Mutating an antibody Fv against Repressor

The target is Repressor: MCYDYSKLAGRIVEKFGTQYNFAIAMGLSERTISLKMNGKVSWKDTEITKACKLLDLETNFIHLYFFKEKVHVCEQR

The starting Fv, numbered sequentially along each chain, is: VH: EVQLVESGGGLVQPGGSLRLSCAASGFTVGDYTLHWVRQSPGKGLEWVARIWPQYKTIRYADSVKGRFTISADTSKNTAYLQMNSLRAEDTAIYYCSREEVRLDFPLDYWGQGTLVTVSS VL: DIQMTQSPILLSASVGDRVTITCRASQDILIFLAWYQQRTNGSPRLLIYSGDNLASGVPSRFSGSRSGTDFTLTISSLQPEDIADYYCQQTYSHYYTFGAGTKVEIK

All structures and binding effects described here are computed, and none has been measured.

1. Here's what asparagine in place of heavy-chain H:Glu99 and valine in place of light-chain L:Tyr96 do to this binder: they sharply lower predicted affinity. Both original side chains engage Lys53 (target residues carry no prefix), the glutamate through a salt bridge and the tyrosine through a hydrogen bond and packing. The variant cannot be placed reliably on the target, so we cannot tell whether those contacts or the shape of the loops account for the loss.

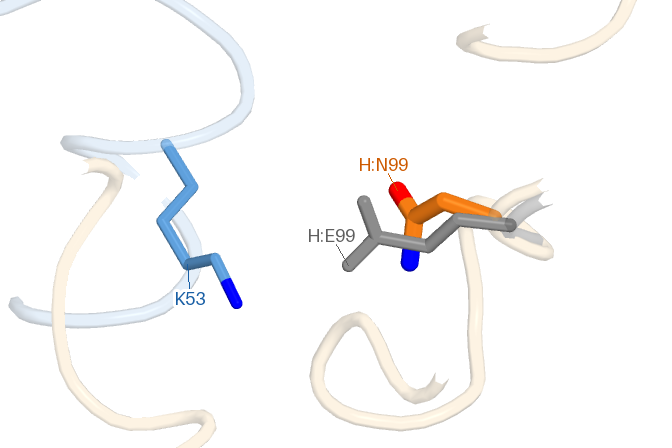
Asparagine in place of H:Glu99 near Lys53, overlaid on the earlier pose, with the old side chain gray, the new one orange and the target blue. Only one of the repeated predictions is pictured each time, with dashes for its possible hydrogen bonds; some don't hold up in repeat predictions, and the text doesn't count them.

2. Alanine in place of L:Leu30, with aspartate in place of L:Phe32, is expected to lower affinity greatly. In the starting design, the leucine lies against Asp45 and Thr46, and the phenylalanine covers Thr46 and Thr49. No dependable pose emerges, but a methyl group and a carboxylate are plausibly poor substitutes for the nonpolar cover on this helix.

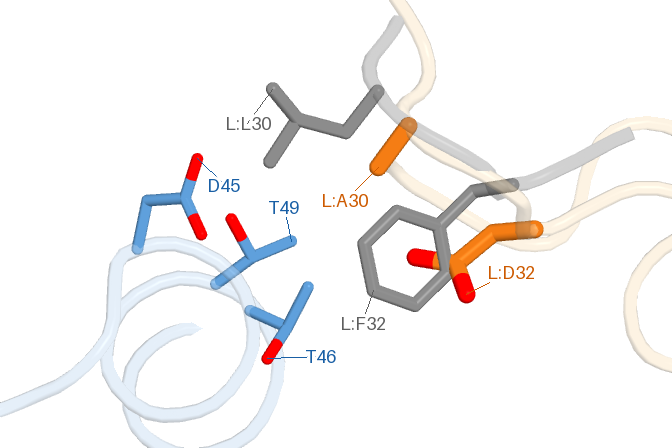
Alanine in place of L:Leu30 and aspartate in place of L:Phe32, with Asp45, Thr46 and Thr49.

3. In silico, glutamine in place of H:Asp104 should lower affinity. The aspartate forms a salt bridge with Lys50, which a neutral amide cannot reproduce. As this is a single mutation, the lost charge is a reasonable suspect, although the variant's binding geometry is uncertain.

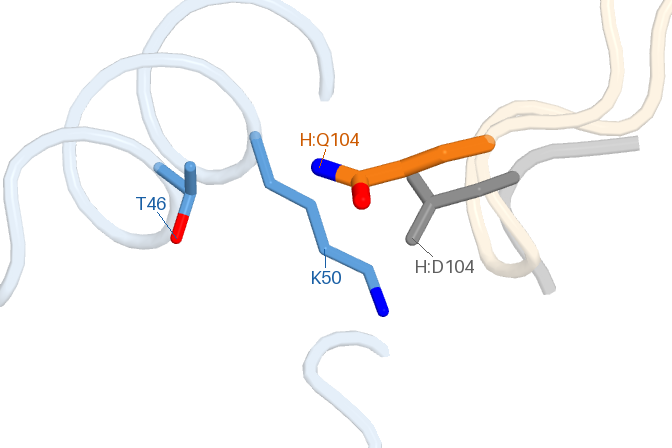
Glutamine in place of H:Asp104, with Thr46 and Lys50.

4. With arginine in place of H:Tyr55, predicted binding strengthens, and this variant replaces the starting design as the baseline. The tyrosine rests on Lys15 and Phe16, whereas the arginine keeps only Phe16. Elsewhere, H:Val101 gains packing against Lys53, while that lysine loses its salt bridge to H:Glu99, its hydrogen bond to L:Tyr96 and its packing with L:His94. Arginine's flat, charged tip often suits an aromatic neighbour, but these contacts do not clearly explain the gain.

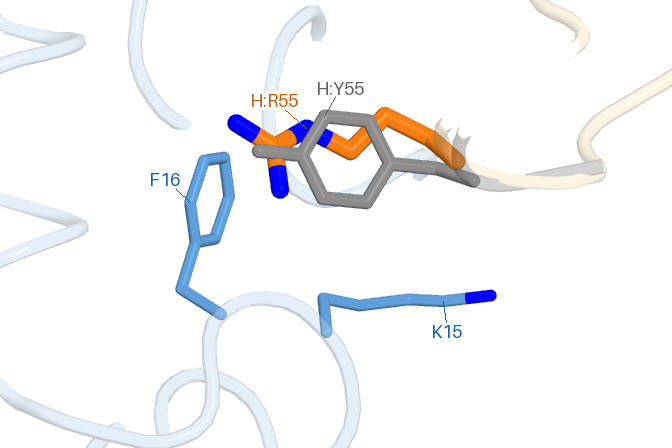
Arginine in place of H:Tyr55, with Lys15 and Phe16.

5. Here's what proline in place of L:Ile31, tryptophan in place of L:Phe32 and asparagine in place of L:Tyr92 do together: they leave predicted affinity about the same. The proline only grazes Thr46, the tryptophan holds Thr46 but loses Thr49, and the asparagine hardly reaches Thr49 or Lys53. Heavy-chain gains, including H:Trp52 against Phe16 and H:Phe105 against Lys50, may offset both this thinner cover and losses such as the salt bridge from H:Arg50 to Asp56. The baseline stays.

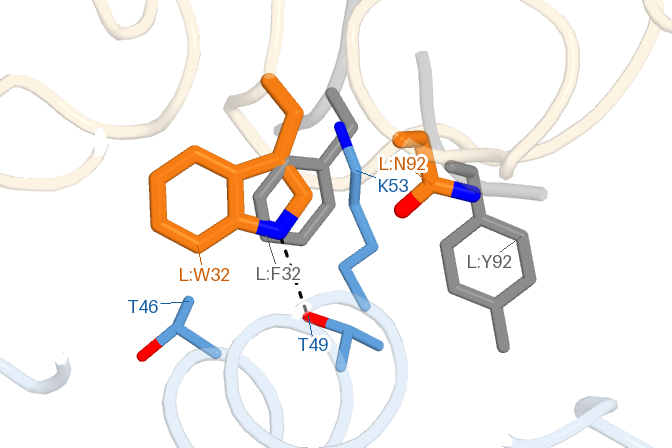
Tryptophan in place of L:Phe32 and asparagine in place of L:Tyr92, with Thr46, Thr49 and Lys53.

6. Tyrosine in place of H:Arg50, glutamine in place of H:Thr57 and asparagine in place of H:Arg59 are expected to lower affinity severely. In the baseline, both arginines pair with Asp56, H:Arg59 also pairs with Glu58, and the threonine sits against Asp56. The variant has no trustworthy pose. Withdrawing positive charge from an acidic loop is the likely cost, though no single mutation can be blamed.

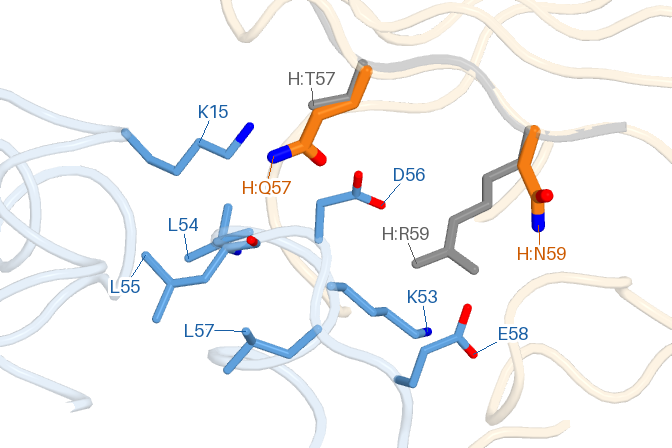
Glutamine in place of H:Thr57 and asparagine in place of H:Arg59, overlaid on the earlier pose, with Lys15 and the stretch from Lys53 to Glu58.

7. In silico, isoleucine in place of H:Val101 and aspartate in place of L:Tyr96 should raise affinity substantially, and both enter the baseline. The valine touches Lys53 and Leu54; the isoleucine touches Ala25 and Leu54 and makes a backbone hydrogen bond to Lys50. H:Trp52 now meets Phe16 and H:Phe105 settles against Lys50 and Lys53, while H:Arg50 releases Asp56 and H:Arg102 releases Ala25 and Lys50. Position L:96 only brushes Lys53 with either side chain. Better nonpolar packing is an attractive explanation, but the step does not separate the two mutations.

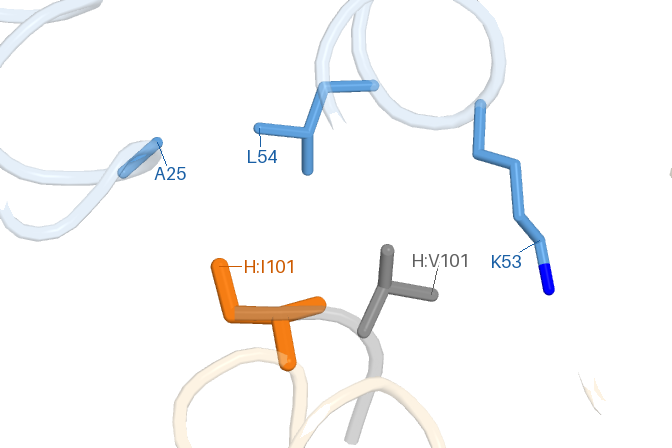
Isoleucine in place of H:Val101, with Ala25, Lys53 and Leu54.

8. With isoleucine in place of H:Thr57, modelled binding persists essentially unchanged. Either branched side chain rests against Asp56, suggesting that the threonine hydroxyl contributes little. The baseline keeps threonine.

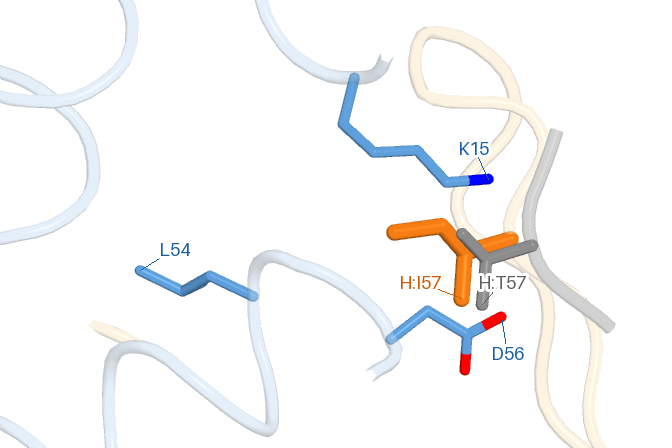
Isoleucine in place of H:Thr57, with Lys15, Leu54 and Asp56.

9. Here's what isoleucine in place of L:Phe32 does: it lowers predicted affinity steeply. The ring spans Thr46 and Thr49, but isoleucine reaches only Thr49, and the backbone hydrogen bond from L:Ser93 to Lys53 also disappears. Hydrophobicity alone seems insufficient. An aromatic ring's reach to Thr46 may be what matters, which would fit the tryptophan tolerated in step 5.

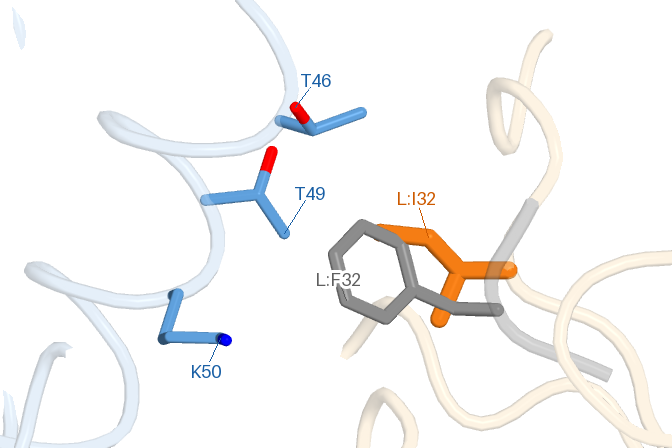
Isoleucine in place of L:Phe32, with Thr46, Thr49 and Lys50.

10. Arginine in place of H:Lys56 is expected to leave affinity about where it is. Both side chains are positive and make only glancing contact with Lys15, so the interface sees little difference. The mutation is not kept.

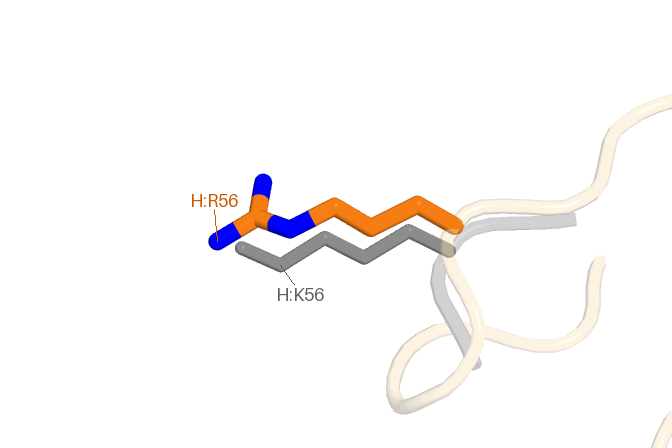
Arginine in place of H:Lys56, with no target residue near enough to draw.

11. In silico, leucine in place of H:Pro53, isoleucine in place of H:Thr57 and glutamine in place of L:Ala55 should raise affinity, and all three join the baseline. The contacts do not explain why. Neither H:53 nor L:55 touches the target consistently, before or after, and H:57 still leans on Asp56. Since the isoleucine alone is neutral in step 8, an indirect effect involving the others, perhaps on loop conformation, is possible.

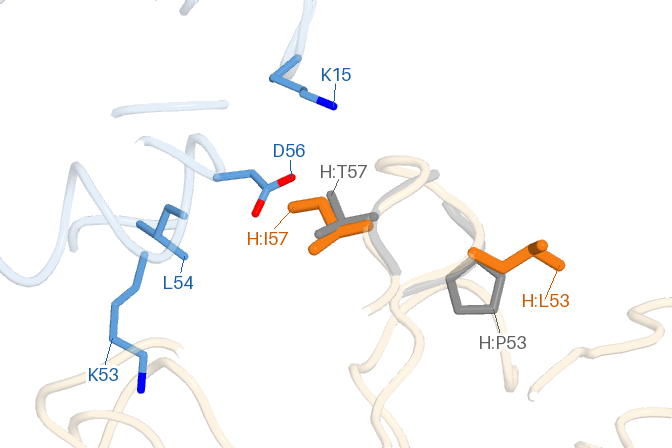
Isoleucine in place of H:Thr57 and leucine in place of H:Pro53, with Lys15, Lys53, Leu54 and Asp56.

12. With phenylalanine in place of H:Ile57 and methionine in place of L:Ser93, predicted binding weakens. Position H:57 still meets Asp56, and L:93 retains its backbone hydrogen bond to Lys53. What changes is that H:Arg50 now lies close to Lys53. Repulsion between these positive charges could explain the loss, though either mutation might cause the shift.

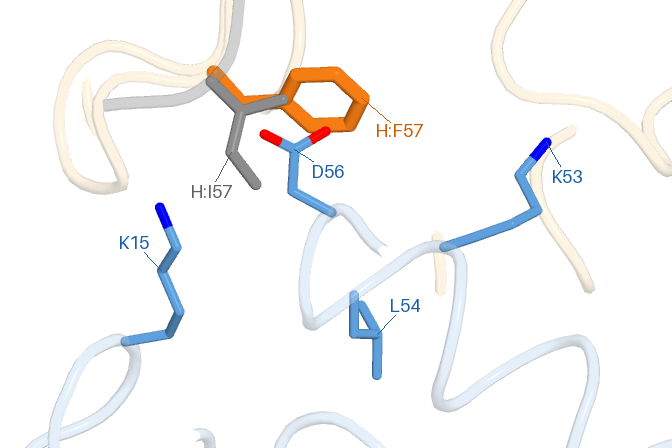
Phenylalanine in place of H:Ile57, with Lys15, Lys53, Leu54 and Asp56.

13. Here's what arginine in place of H:Lys56 does on the updated baseline: it again leaves computed affinity much the same. Contact with Lys15 is marginal for both residues, and the lysine stays.

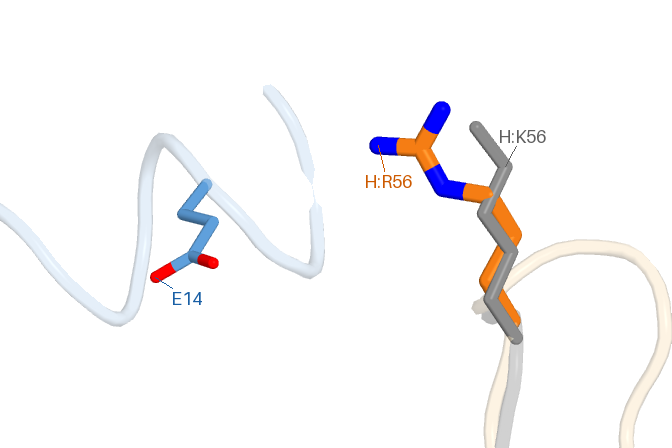
Arginine in place of H:Lys56, with Glu14.

14. Aspartate in place of H:Arg55 and lysine in place of H:Asp104 are expected to lower affinity drastically. In this baseline, the arginine lies against Phe16 and makes backbone-mediated hydrogen bonds with Lys15, while H:Asp104 pairs with Lys50. The variant cannot be positioned with confidence. A lysine facing Lys50 would presumably be repelled, consistent with step 3, and a short aspartate at H:55 may fail to cover Phe16.

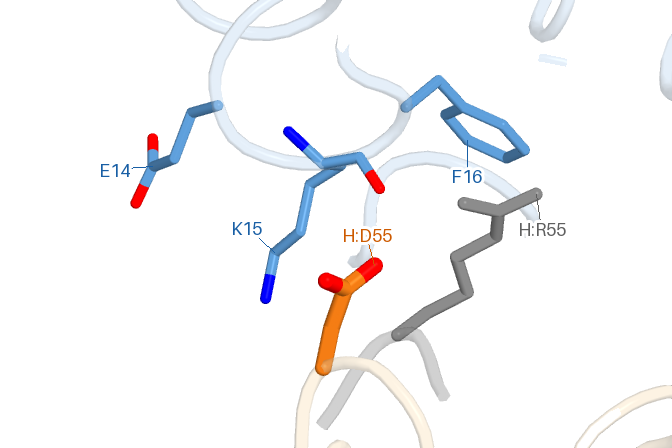
Aspartate in place of H:Arg55, overlaid on the earlier pose, with Glu14, Lys15 and Phe16.

15. In silico, asparagine in place of H:Ile57, alanine in place of H:Ile101 and aspartate in place of L:Ser93 should not appreciably alter affinity. The alanine gives up packing against Ala25 and Leu54 but keeps the backbone bond to Lys50. The asparagine stays against Asp56 and adds hydrogen bonds to Lys15 and the Leu54 backbone. L:93 keeps its backbone bond to Lys53, and L:Asp96 gains a salt bridge to that lysine. Polar gains appear to balance the lost packing, and the baseline stands.

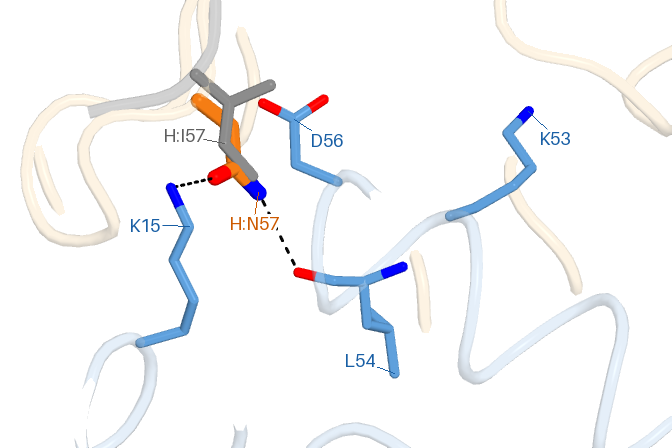
Asparagine in place of H:Ile57, with Lys15, Lys53, Leu54 and Asp56.

16. With valine in place of H:Trp52, histidine in place of H:Arg59 and lysine in place of L:Leu30, predicted binding weakens greatly. Three patches change at once: the tryptophan spans Phe16 and Leu54, the arginine pairs with Asp56 and Glu58, and the leucine covers Asp45 and Thr46. Valine is much smaller, histidine is mostly neutral and lysine is far more polar, so any of them could contribute. There is no reliable pose to help distinguish them.

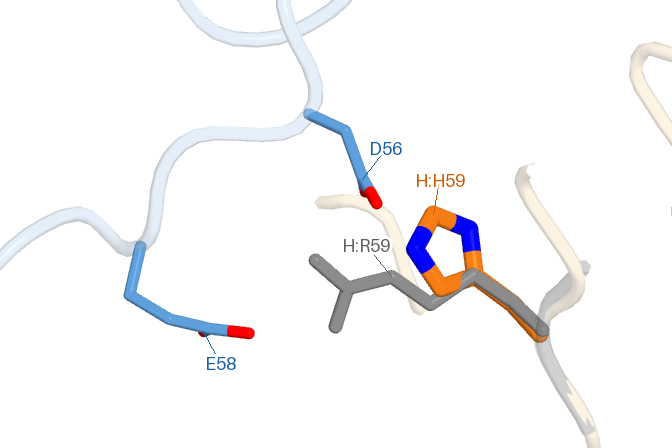
Histidine in place of H:Arg59, overlaid on the earlier pose, with Asp56 and Glu58.

17. Here's what lysine in place of H:Gln54 and arginine in place of H:Lys56 do: they keep predicted affinity roughly level. Position H:54 has no lasting contact either way, and the arginine merely adds a faint touch on Glu14 to the one on Lys15. The extra charge apparently finds no partner, and neither mutation is kept.

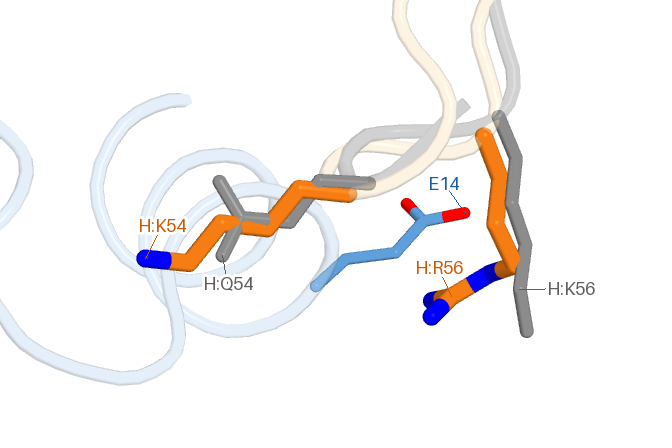
Arginine in place of H:Lys56 and lysine in place of H:Gln54, with Glu14.

The best design is the baseline from step 11, carrying H:Leu53, H:Arg55, H:Ile57, H:Ile101, L:Gln55 and L:Asp96. It is predicted to bind far better than the start, and its interface is modelled with confidence.

Its sequence is: VH: EVQLVESGGGLVQPGGSLRLSCAASGFTVGDYTLHWVRQSPGKGLEWVARIWLQRKIIRYADSVKGRFTISADTSKNTAYLQMNSLRAEDTAIYYCSREEIRLDFPLDYWGQGTLVTVSS VL: DIQMTQSPILLSASVGDRVTITCRASQDILIFLAWYQQRTNGSPRLLIYSGDNLQSGVPSRFSGSRSGTDFTLTISSLQPEDIADYYCQQTYSHYDTFGAGTKVEIK

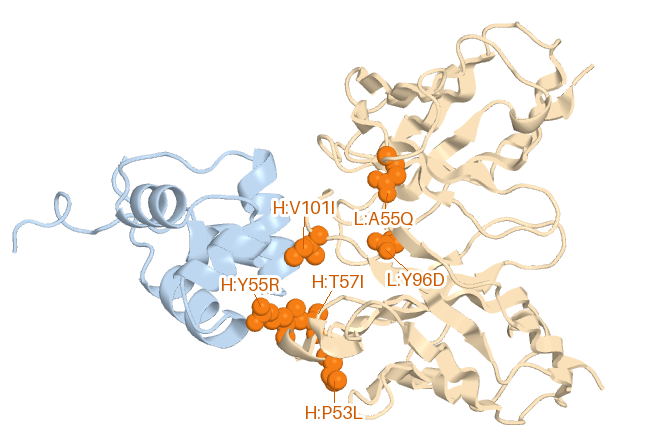
The whole final complex, with the target pale blue, the binder pale orange and side chains that differ from the start as orange spheres.

The predictions favor a binder that covers this target's helices with large side chains and matches its charges locally. On the heavy chain, that means H:Trp52 across Phe16 and Leu54, arginine at H:55 beside Lys15 and Phe16, and H:Phe105 against Lys50, Lys53 and Leu54. Isoleucine at H:101 reaches Ala25 and Leu54, although alanine is tolerated alongside new polar contacts. The charge pairs to preserve are an acid at H:104 for Lys50 and arginine at H:59 for Asp56 and Glu58. Support for H:Trp52 and H:Arg59 comes only from contacts and combined mutations.

On the light chain, the predictions favor an aromatic ring at L:32 that reaches Thr46, flanked on that helix by L:Leu30, L:Ile31 and L:Tyr92. The backbones of L:Thr91 and L:Ser93 hold Lys53, and L:His94 meets Asp56 and Leu57. There is more freedom at H:54 and H:56, and H:57 accepts threonine, isoleucine or, in combination, asparagine. The changes to avoid are removing the ring at L:32, neutralizing or reversing H:Asp104, stripping the positive charge that faces the acidic loop and, more tentatively, bringing a positive group close to Lys53.